The binder covered a patch of β-strand and the loops beside it on an Imm8 family immunity protein from Wielerella bovis. This surface mixed hydrophobic side chains with charged ones and exposed backbone, and the binder, an 89-residue helical miniprotein, met it chiefly with its second and third helices.

Target sequence: MLIPELKKISCLDYDLTEFPPEIRDNFCILLILKIGFAGKTNMDTFNVAVCSPKWLANHLEKPQSGRHMIIMQSFDFPELLILIRRILNHCQAETESLAIQKMTRYFAWELEDTSSLCYPYFYF

Starting binder sequence: MSEEEKLVEEFGKTAFKIFEVRKKGEGDVEELERLFDRLEEIVKEAKKYRLQQSYGHLYLALLSKAKEGLTEEEAVRIARLLYKAYKNQ

The two are predicted to dock like this:
């Protein structure tokens, strides 16, 4: 069984280790996840939105799927990492291809067609 | 055009390229990795100008529009409009 391993995690707007306290319970951020397998240098890129219930309550206008979202009451980086690693352990499979297929249940894979993504929509 | 506006335009172009590579279904993984790394570099550079806009939200806005069809010109225009709206808060 091959277990996916989180190689890198980042966010465009914030240093996840110094997350702003003023939005700790009111945020929606996009994570960039680099995921591979032990002993291999190959990585795939996945995205996932992390949102708080307070933010969702103020910004959702229509029903949306929760796929490609992590919901947490307040931002806590250690808790986020624990959840992500638990998800990755559940995505173990006999092949890399099968493991990637399982991961698309939770995270938007880099090669997944844009039309199937379920991020919250924002109107301007 | 200011350096801030140039960075925001480049963000829009880079996001558009990501969406184009993903449309192919079997897109170049290495190119997607470089494009996402470039987005992070643009944001890092933009922070030198004390812009506090959410680039994550800009990316998601462009993605929402891309589901309906998006050209590179439209991506740049939307990025500039959001930049100007944000700056005028």
């Amino acid at each position: 069984m091959l277990i996916p391993e989180l190689k890198k995690i980042s966010c465009l707007d914030y240093d996840l280790t110094e997350f702003p306290p003023e939005i700790r319970d009111n945020f929606c951020i996009l994570l960039i996840l680099k995921i591979g397998f032990a002993g291999k240098t190959n990585m795939d890129t996945f995205n996932v939105a992390v949102c708080s219930p307070k933010w969702l309550a103020n910004h959702l206008e229509k029903p949306q799927s929760g796929r490609h979202m992590i919901i947490m009451q307040s931002f806590d980086f250690p808790e986020l990492l624990i959840l992500i690693r638990r998800i990755l352990n559940h995505c173990q499979a006999e092949t890399e291809s099968l493991a990637i297929q399982k991961m698309t249940r939770y995270f938007a894979w880099e090669l997944e067609d844009t039309s199937s993504l379920c991020y919250p929509y924002f109107y301007f | 055009m200011s350096e801030e506006e140039k960075l925001v335009e480049e963000f829009g172009k880079t996001a558009f390229k990501i969406f184009e590579v993903r449309k192919k279904g079997e897109g170049d993984v290495e190119e997607l990795e470089r494009l996402f790394d470039r987005l992070e570099e643009i944001v890092k550079e933009a922070k030198k100008y004390r812009l506090q806009q959410s680039y994550g939200h800009l990316y998601l806005a462009l993605l929402s529009k891309a589901k309906e069809g998006l050209t590179e010109e439209e991506a740049v225009r939307i990025a500039r409009l959001l930049y100007k709206a944000y700056k005028n808060q």

All structures and effects on binding were computed by prediction, not measured. Each mutant was made from the running best, initially the starting design, and compared with it.

## Mutant 1: F36M and E40D

Against the target, the F36M/E40D form was predicted to perform worse than the running best. In the binder's second helix, F36 had rested on target I32, T45 and N47, while E40 hydrogen-bonded to target S10 and touched I32. The mutant could not be placed reliably. Losing the ring or shortening the acid could each have been responsible.

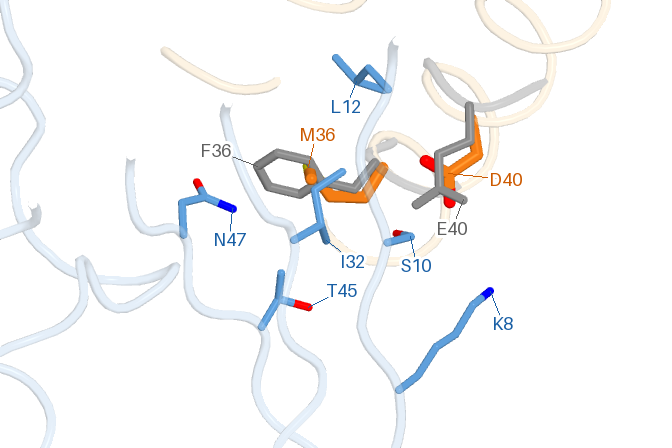
F36M and E40D on the earlier pose near target S10, I32, T45 and N47, with old side chains gray, new ones orange and target residues blue. The close-ups each come from a single predicted structure, whose polar contacts are dashed; a bond that most other predictions lack is treated as absent in the text.

## Mutant 2: F36L

F36L alone was a predicted loss for binding, and again no dependable pose emerged. Leucine kept the position hydrophobic, so the target's strand surface around I32 probably needed the breadth of an aromatic ring.

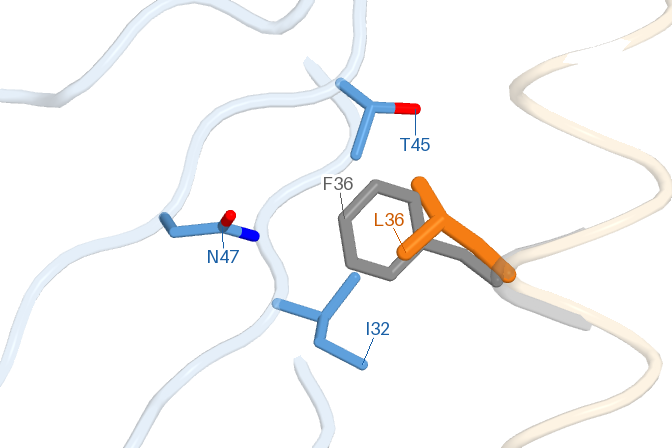
F36L on the earlier pose, beside target I32, T45 and N47.

## Mutant 3: L32A

The L32A variant's modelled binding outperformed the running best. Binder L32, in the second helix, had leaned on target E110, whereas alanine made no lasting contact. The pose shifted: binder E33 gained a salt bridge to target K8, and binder Y59 and L63 reached target I32 and E110 respectively. Binder F36 left target T45, and binder H57 lost its hydrogen bond to the target's C28 backbone. Removing bulk may have let the helices settle more favorably. L32A was carried forward.

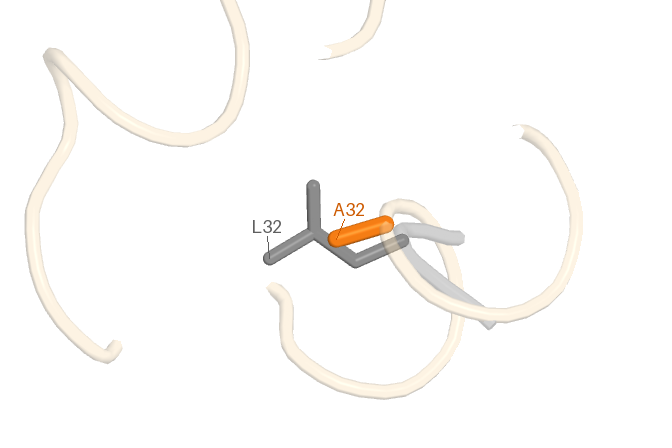
L32A, with the old binder laid onto the new pose and no target residue close enough to draw.

## Mutant 4: F16E

The F16E form was predicted to perform far worse than the running best. Binder F16, in the first helix, had no persistent contact with the target, yet the mutant had no trustworthy pose. Contacts did not explain this; the charge may have disturbed the binder's own packing.

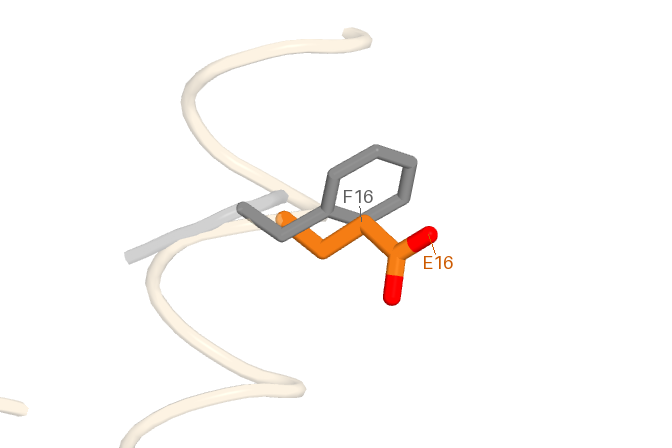
F16E on the earlier pose, with no target residue close enough to draw.

## Mutant 5: K47R and S64L

Together, K47R and S64L were a predicted gain for binding. Binder K47, in the second helix, had hydrogen-bonded to the target's D13 backbone; arginine, with more donor groups, reached the backbone of both L12 and D13. In the third helix, leucine replaced an unengaged serine and met target F124. Binder R22 also engaged target E110 and L111, while the salt bridge from binder E33 to target K8 disappeared. Both substitutions were kept, their separate shares unknown.

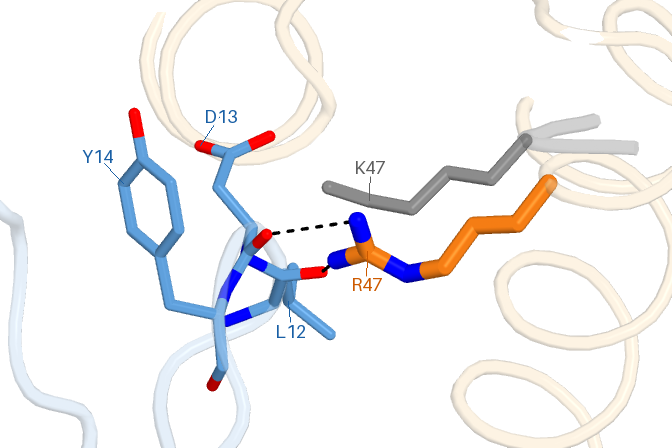
K47R beside target L12, D13 and Y14.

## Mutant 6: E40D and L60Q

The E40D/L60Q variant's predicted binding fell far below the running best, with no credible pose. Binder E40 had paired with target K8 and hydrogen-bonded to S10, and binder L60, in the third helix, had lain against target Y119 and Y123. Aspartate may have fallen short of its partners, or polar glutamine may have suited the aromatic patch poorly.

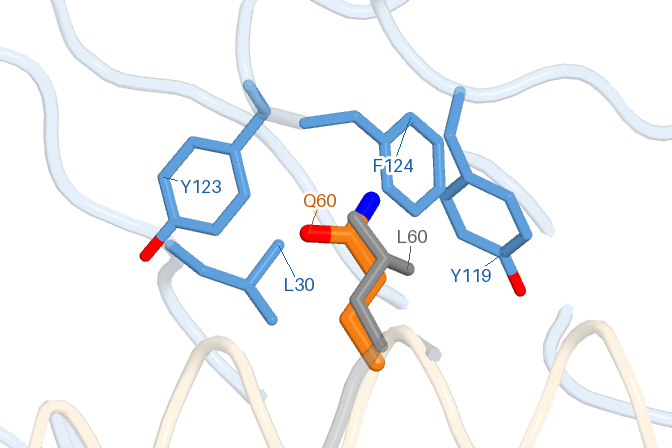
L60Q on the earlier pose, among target L30, Y119, Y123 and F124.

## Mutant 7: F11I

Against the target, the F11I form was expected to perform far worse than the running best. Binder F11 had reached from the first helix to target L12, and with isoleucine the complex could not be modelled with confidence. The shorter, β-branched side chain perhaps failed to cover that leucine or to support neighboring binder residues.

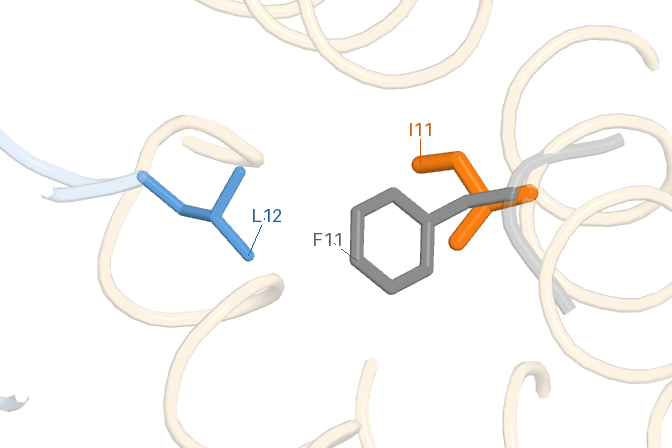
F11I on the earlier pose, beside target L12.

## Mutant 8: Q53G

Q53G was a computed gain for binding. In the binder loop before the third helix, both glutamine and glycine only grazed target D13. Elsewhere, binder K67 gained a hydrogen bond to the target's E110 backbone. Binder R22 left target E110 and L111 to hydrogen-bond with T45, coming near the like charge of K34. Local contacts did not explain the gain, though glycine's backbone freedom may have eased the turn. Q53G was retained.

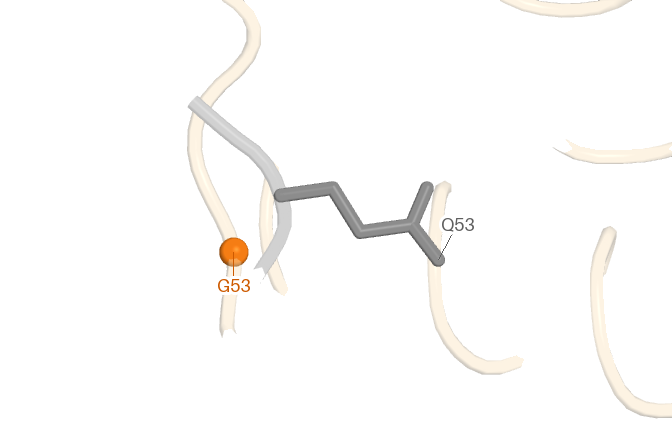
Q53G, with no target residue close enough to draw.

## Mutant 9: F19Y, E40D and R47K

The F19Y/E40D/R47K variant was predicted to underperform the running best by a wide margin, and its placement was uncertain. Binder F19 had only brushed target E110, and binder R47 by then only skimmed target L12 and D13. Binder E40, with its bonds to target K8 and S10, had the most to lose, which cast suspicion on the shorter aspartate without proving it responsible.

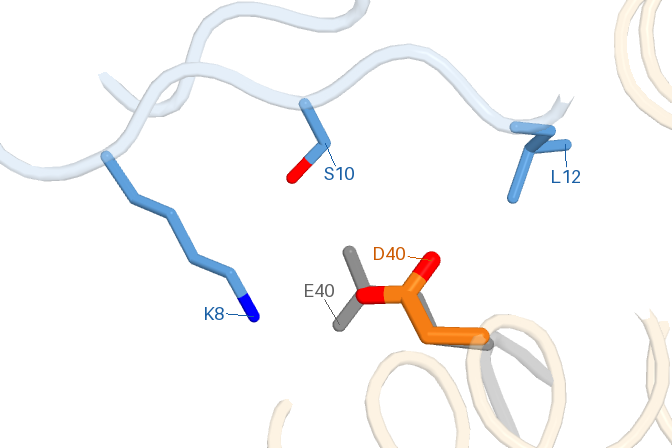
E40D on the earlier pose, near target K8, S10 and L12.

## Mutant 10: G12A, G56S and H57K

The G12A/G56S/H57K form performed better than the running best in the prediction. Early in the binder's third helix, S56 kept glycine's backbone hydrogen bond to target D13, added one from its hydroxyl and touched target L30. Binder H57 had rested on target Y123, whereas lysine made only glancing contact with F122 and Y123. Binder position 12 stayed clear of the target, and binder E33 came against target K34. Serine offered the most direct explanation, but was not tested alone. All three were carried forward.

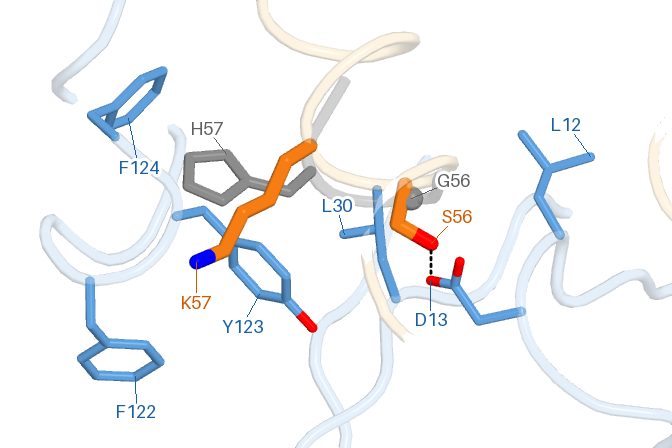
G56S and H57K near target L12, D13, L30, F122, Y123 and F124.

## Mutant 11: F19W, F36L and L64M

Combining F19W, F36L and L64M was a large predicted loss for binding, and left no reliable pose. Binder F36 had spanned target K8, S10, I32 and K34; binder L64 had met target S115, S116, Y119 and F124; binder F19 had no stable contact. F36L had already been unfavorable alone, although the bulky tryptophan or flexible methionine could have added to the cost.

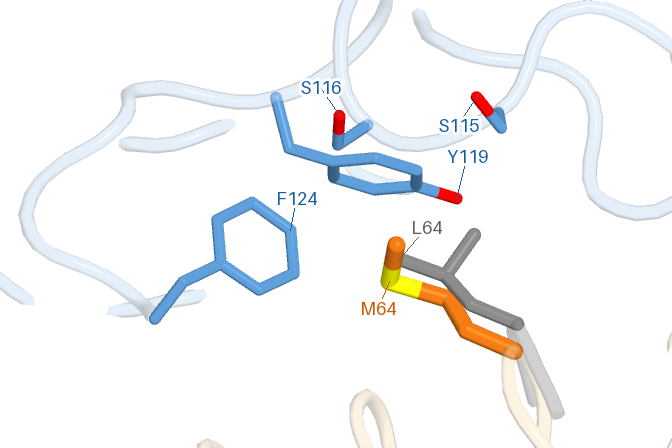
L64M on the earlier pose, near target S115, S116, Y119 and F124.

## Mutant 12: F16E and Y55L

The F16E/Y55L variant's modelled binding greatly underperformed the running best, with no convincing arrangement of the chains. Binder Y55, in the third helix, had covered target L12 and hydrogen-bonded through its backbone to D13. Since F16E, away from the interface, had been very costly alone, little could be inferred about leucine at position 55.

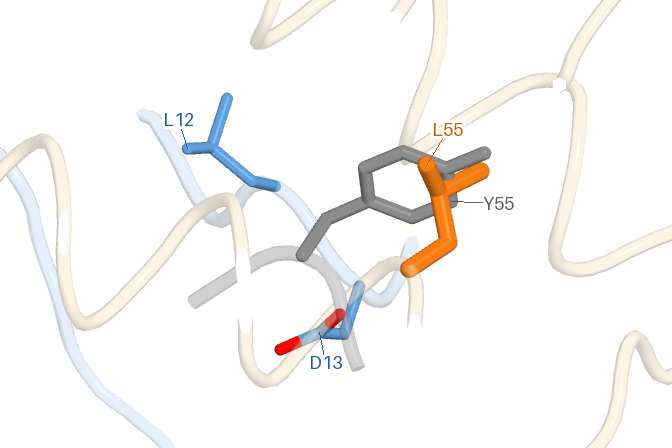
Y55L on the earlier pose, beside target L12 and D13.

## Mutant 13: L39I and E40W

The L39I/E40W form was predicted to perform worse than the running best. In the binder's second helix, isoleucine scarcely reached target L12, which L39 had pressed against. Tryptophan lay across target S10, C11 and L12 but gave up glutamate's bonds to K8 and S10. Binder F36 also lost target K8 and S10, and binder E33 lost target K34. The added hydrophobic surface apparently could not repay these losses.

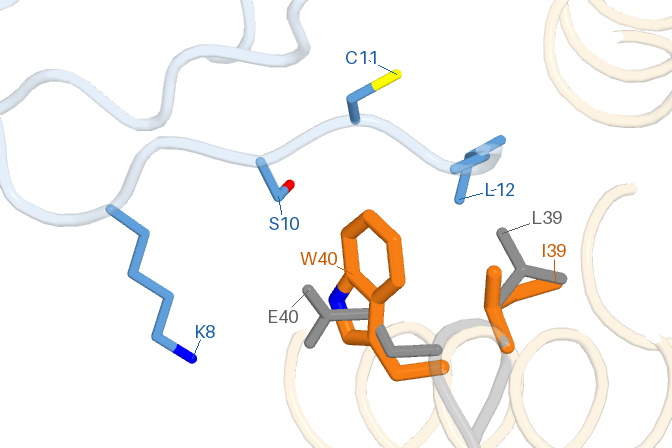
E40W and L39I near target K8, S10, C11 and L12.

## Mutant 14: R22N and S54Y

R22N with S54Y was, by prediction, a non-event for binding. Asparagine in the binder's first helix gave up R22's salt bridge to target E110, and tyrosine lost binder S54's backbone hydrogen bond to target D13. Binder R47 gained a bond to the target's C11 backbone. The lost bonds seemed dispensable or compensated. Neither substitution was kept.

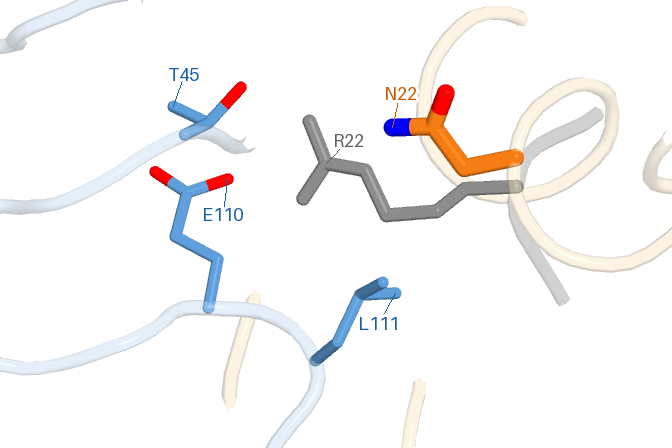
R22N near target T45, E110 and L111.

## Mutant 15: S56K and L64F

The S56K/L64F variant's computed binding badly trailed the running best, and no pose was well supported. Binder S56 had fitted against target D13 and L30, where a long lysine probably lacked room despite its complementary charge. Phenylalanine in place of binder L64 might also have crowded target Y119 and F124.

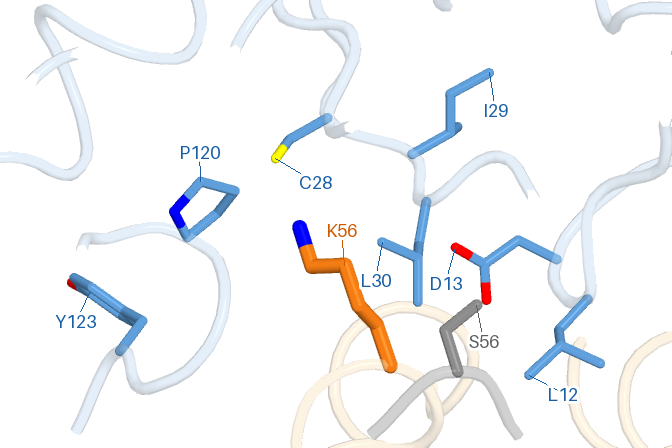
S56K on the earlier pose, near target L12, D13, C28, L30 and Y123.

## Mutant 16: S54V

Against the target, the S54V form was predicted to perform on a par with the running best. At the start of the binder's third helix, valine lost the backbone hydrogen bond to target D13, while binder R47 and L60 picked up target D15 and L30 respectively. As with tyrosine, neighboring contacts may have made up the difference. Serine stayed.

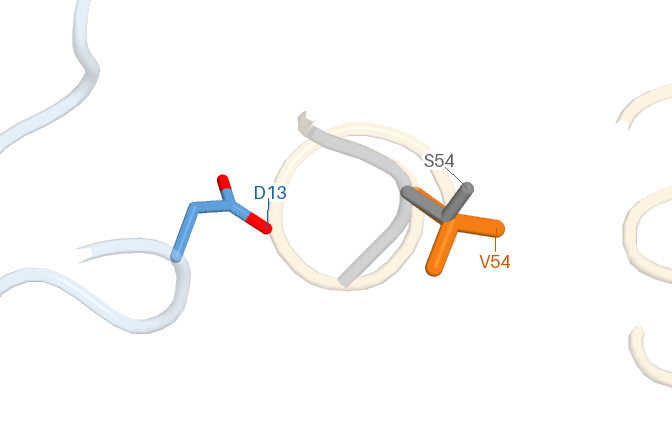
S54V beside target D13.

## Mutant 17: Y55F and L64S

Y55F with L64S made no appreciable difference to predicted binding. Binder F55 kept the backbone bond to target D13 but left L12, and binder S64 gave up leucine's packing, only brushing target S115. Binder L60 gained target L30, while binder E33 and R47 lost target K34 and Y14 respectively. The contacts did not explain why so much loss was tolerated, but L64 appeared inessential in this setting. The pair was not adopted.

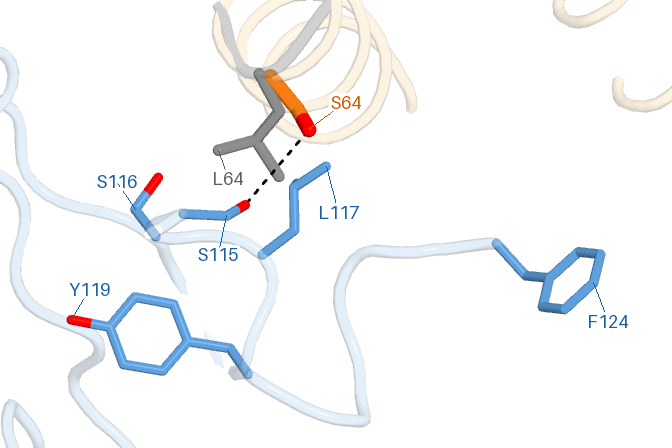
L64S near target S115, S116, L117, Y119 and F124.

## Mutant 18: Q52P

The Q52P variant's modelled binding paralleled the running best. Neither residue at this binder loop position held a contact with the target, though binder L60 gained target L30. The loop apparently accommodated proline's rigidity, and the running best was unchanged.

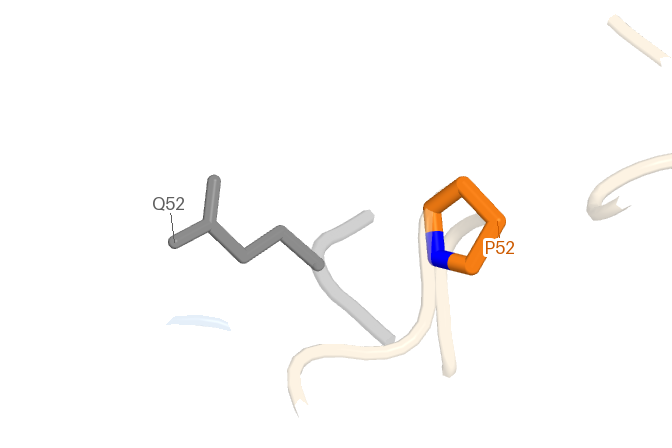
Q52P, with the old binder laid onto the new pose and no target residue close enough to draw.

## The final design and the target's preferences

The best design overall was mutant 10, carrying G12A, L32A, K47R, Q53G, G56S, H57K and S64L. It was predicted to bind far better than the starting design, with a confidently modelled interface.

Final binder sequence: MSEEEKLVEEFAKTAFKIFEVRKKGEGDVEEAERLFDRLEEIVKEARKYRLQGSYSKLYLALLLKAKEGLTEEEAVRIARLLYKAYKNQ

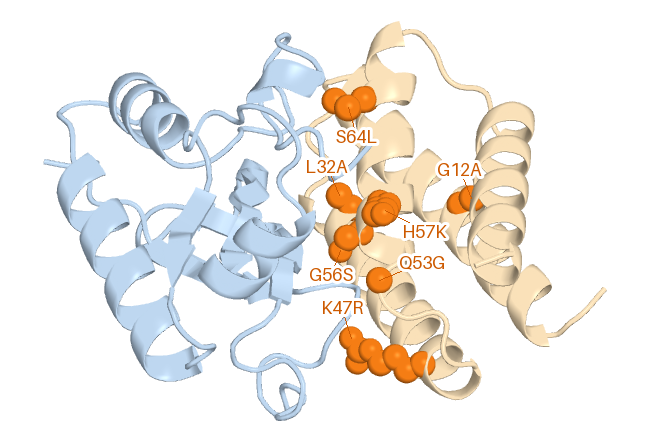
The final complex, with the target pale blue, the binder pale orange and side chains that differ from the start as orange spheres.

The predictions favored a hydrophobic cover for target L12, supplied by binder F11, L39, V43, Y55 and Y59, and an aromatic ring at binder position 36 across the strand surface around target I32. Single substitutions supported phenylalanine at both 11 and 36. Nearby, the favored designs kept glutamate at binder position 40, long enough to reach target K8 and S10, although it was never changed alone.

Target D13 took backbone hydrogen bonds from the start of the binder's third helix, where a small residue, serine in the best design, suited position 56. Binder R47 held the adjacent target backbone, L60 provided a nonpolar partner for target Y119, Y123 and F124, and Y59, L63 and K67 surrounded target E110. Alanine at binder position 32 and glycine at 53 were favored despite making little or no contact, while positions 22, 52, 54 and 64 tolerated at least some change.

The predictions argued against aliphatic replacements for binder F11 or F36, and against an acid at binder position 16, even though it lay off the interface. Less certainly, since these came only in combinations, they disfavored aspartate or tryptophan at binder position 40, a long side chain at 56 and a polar one at 60.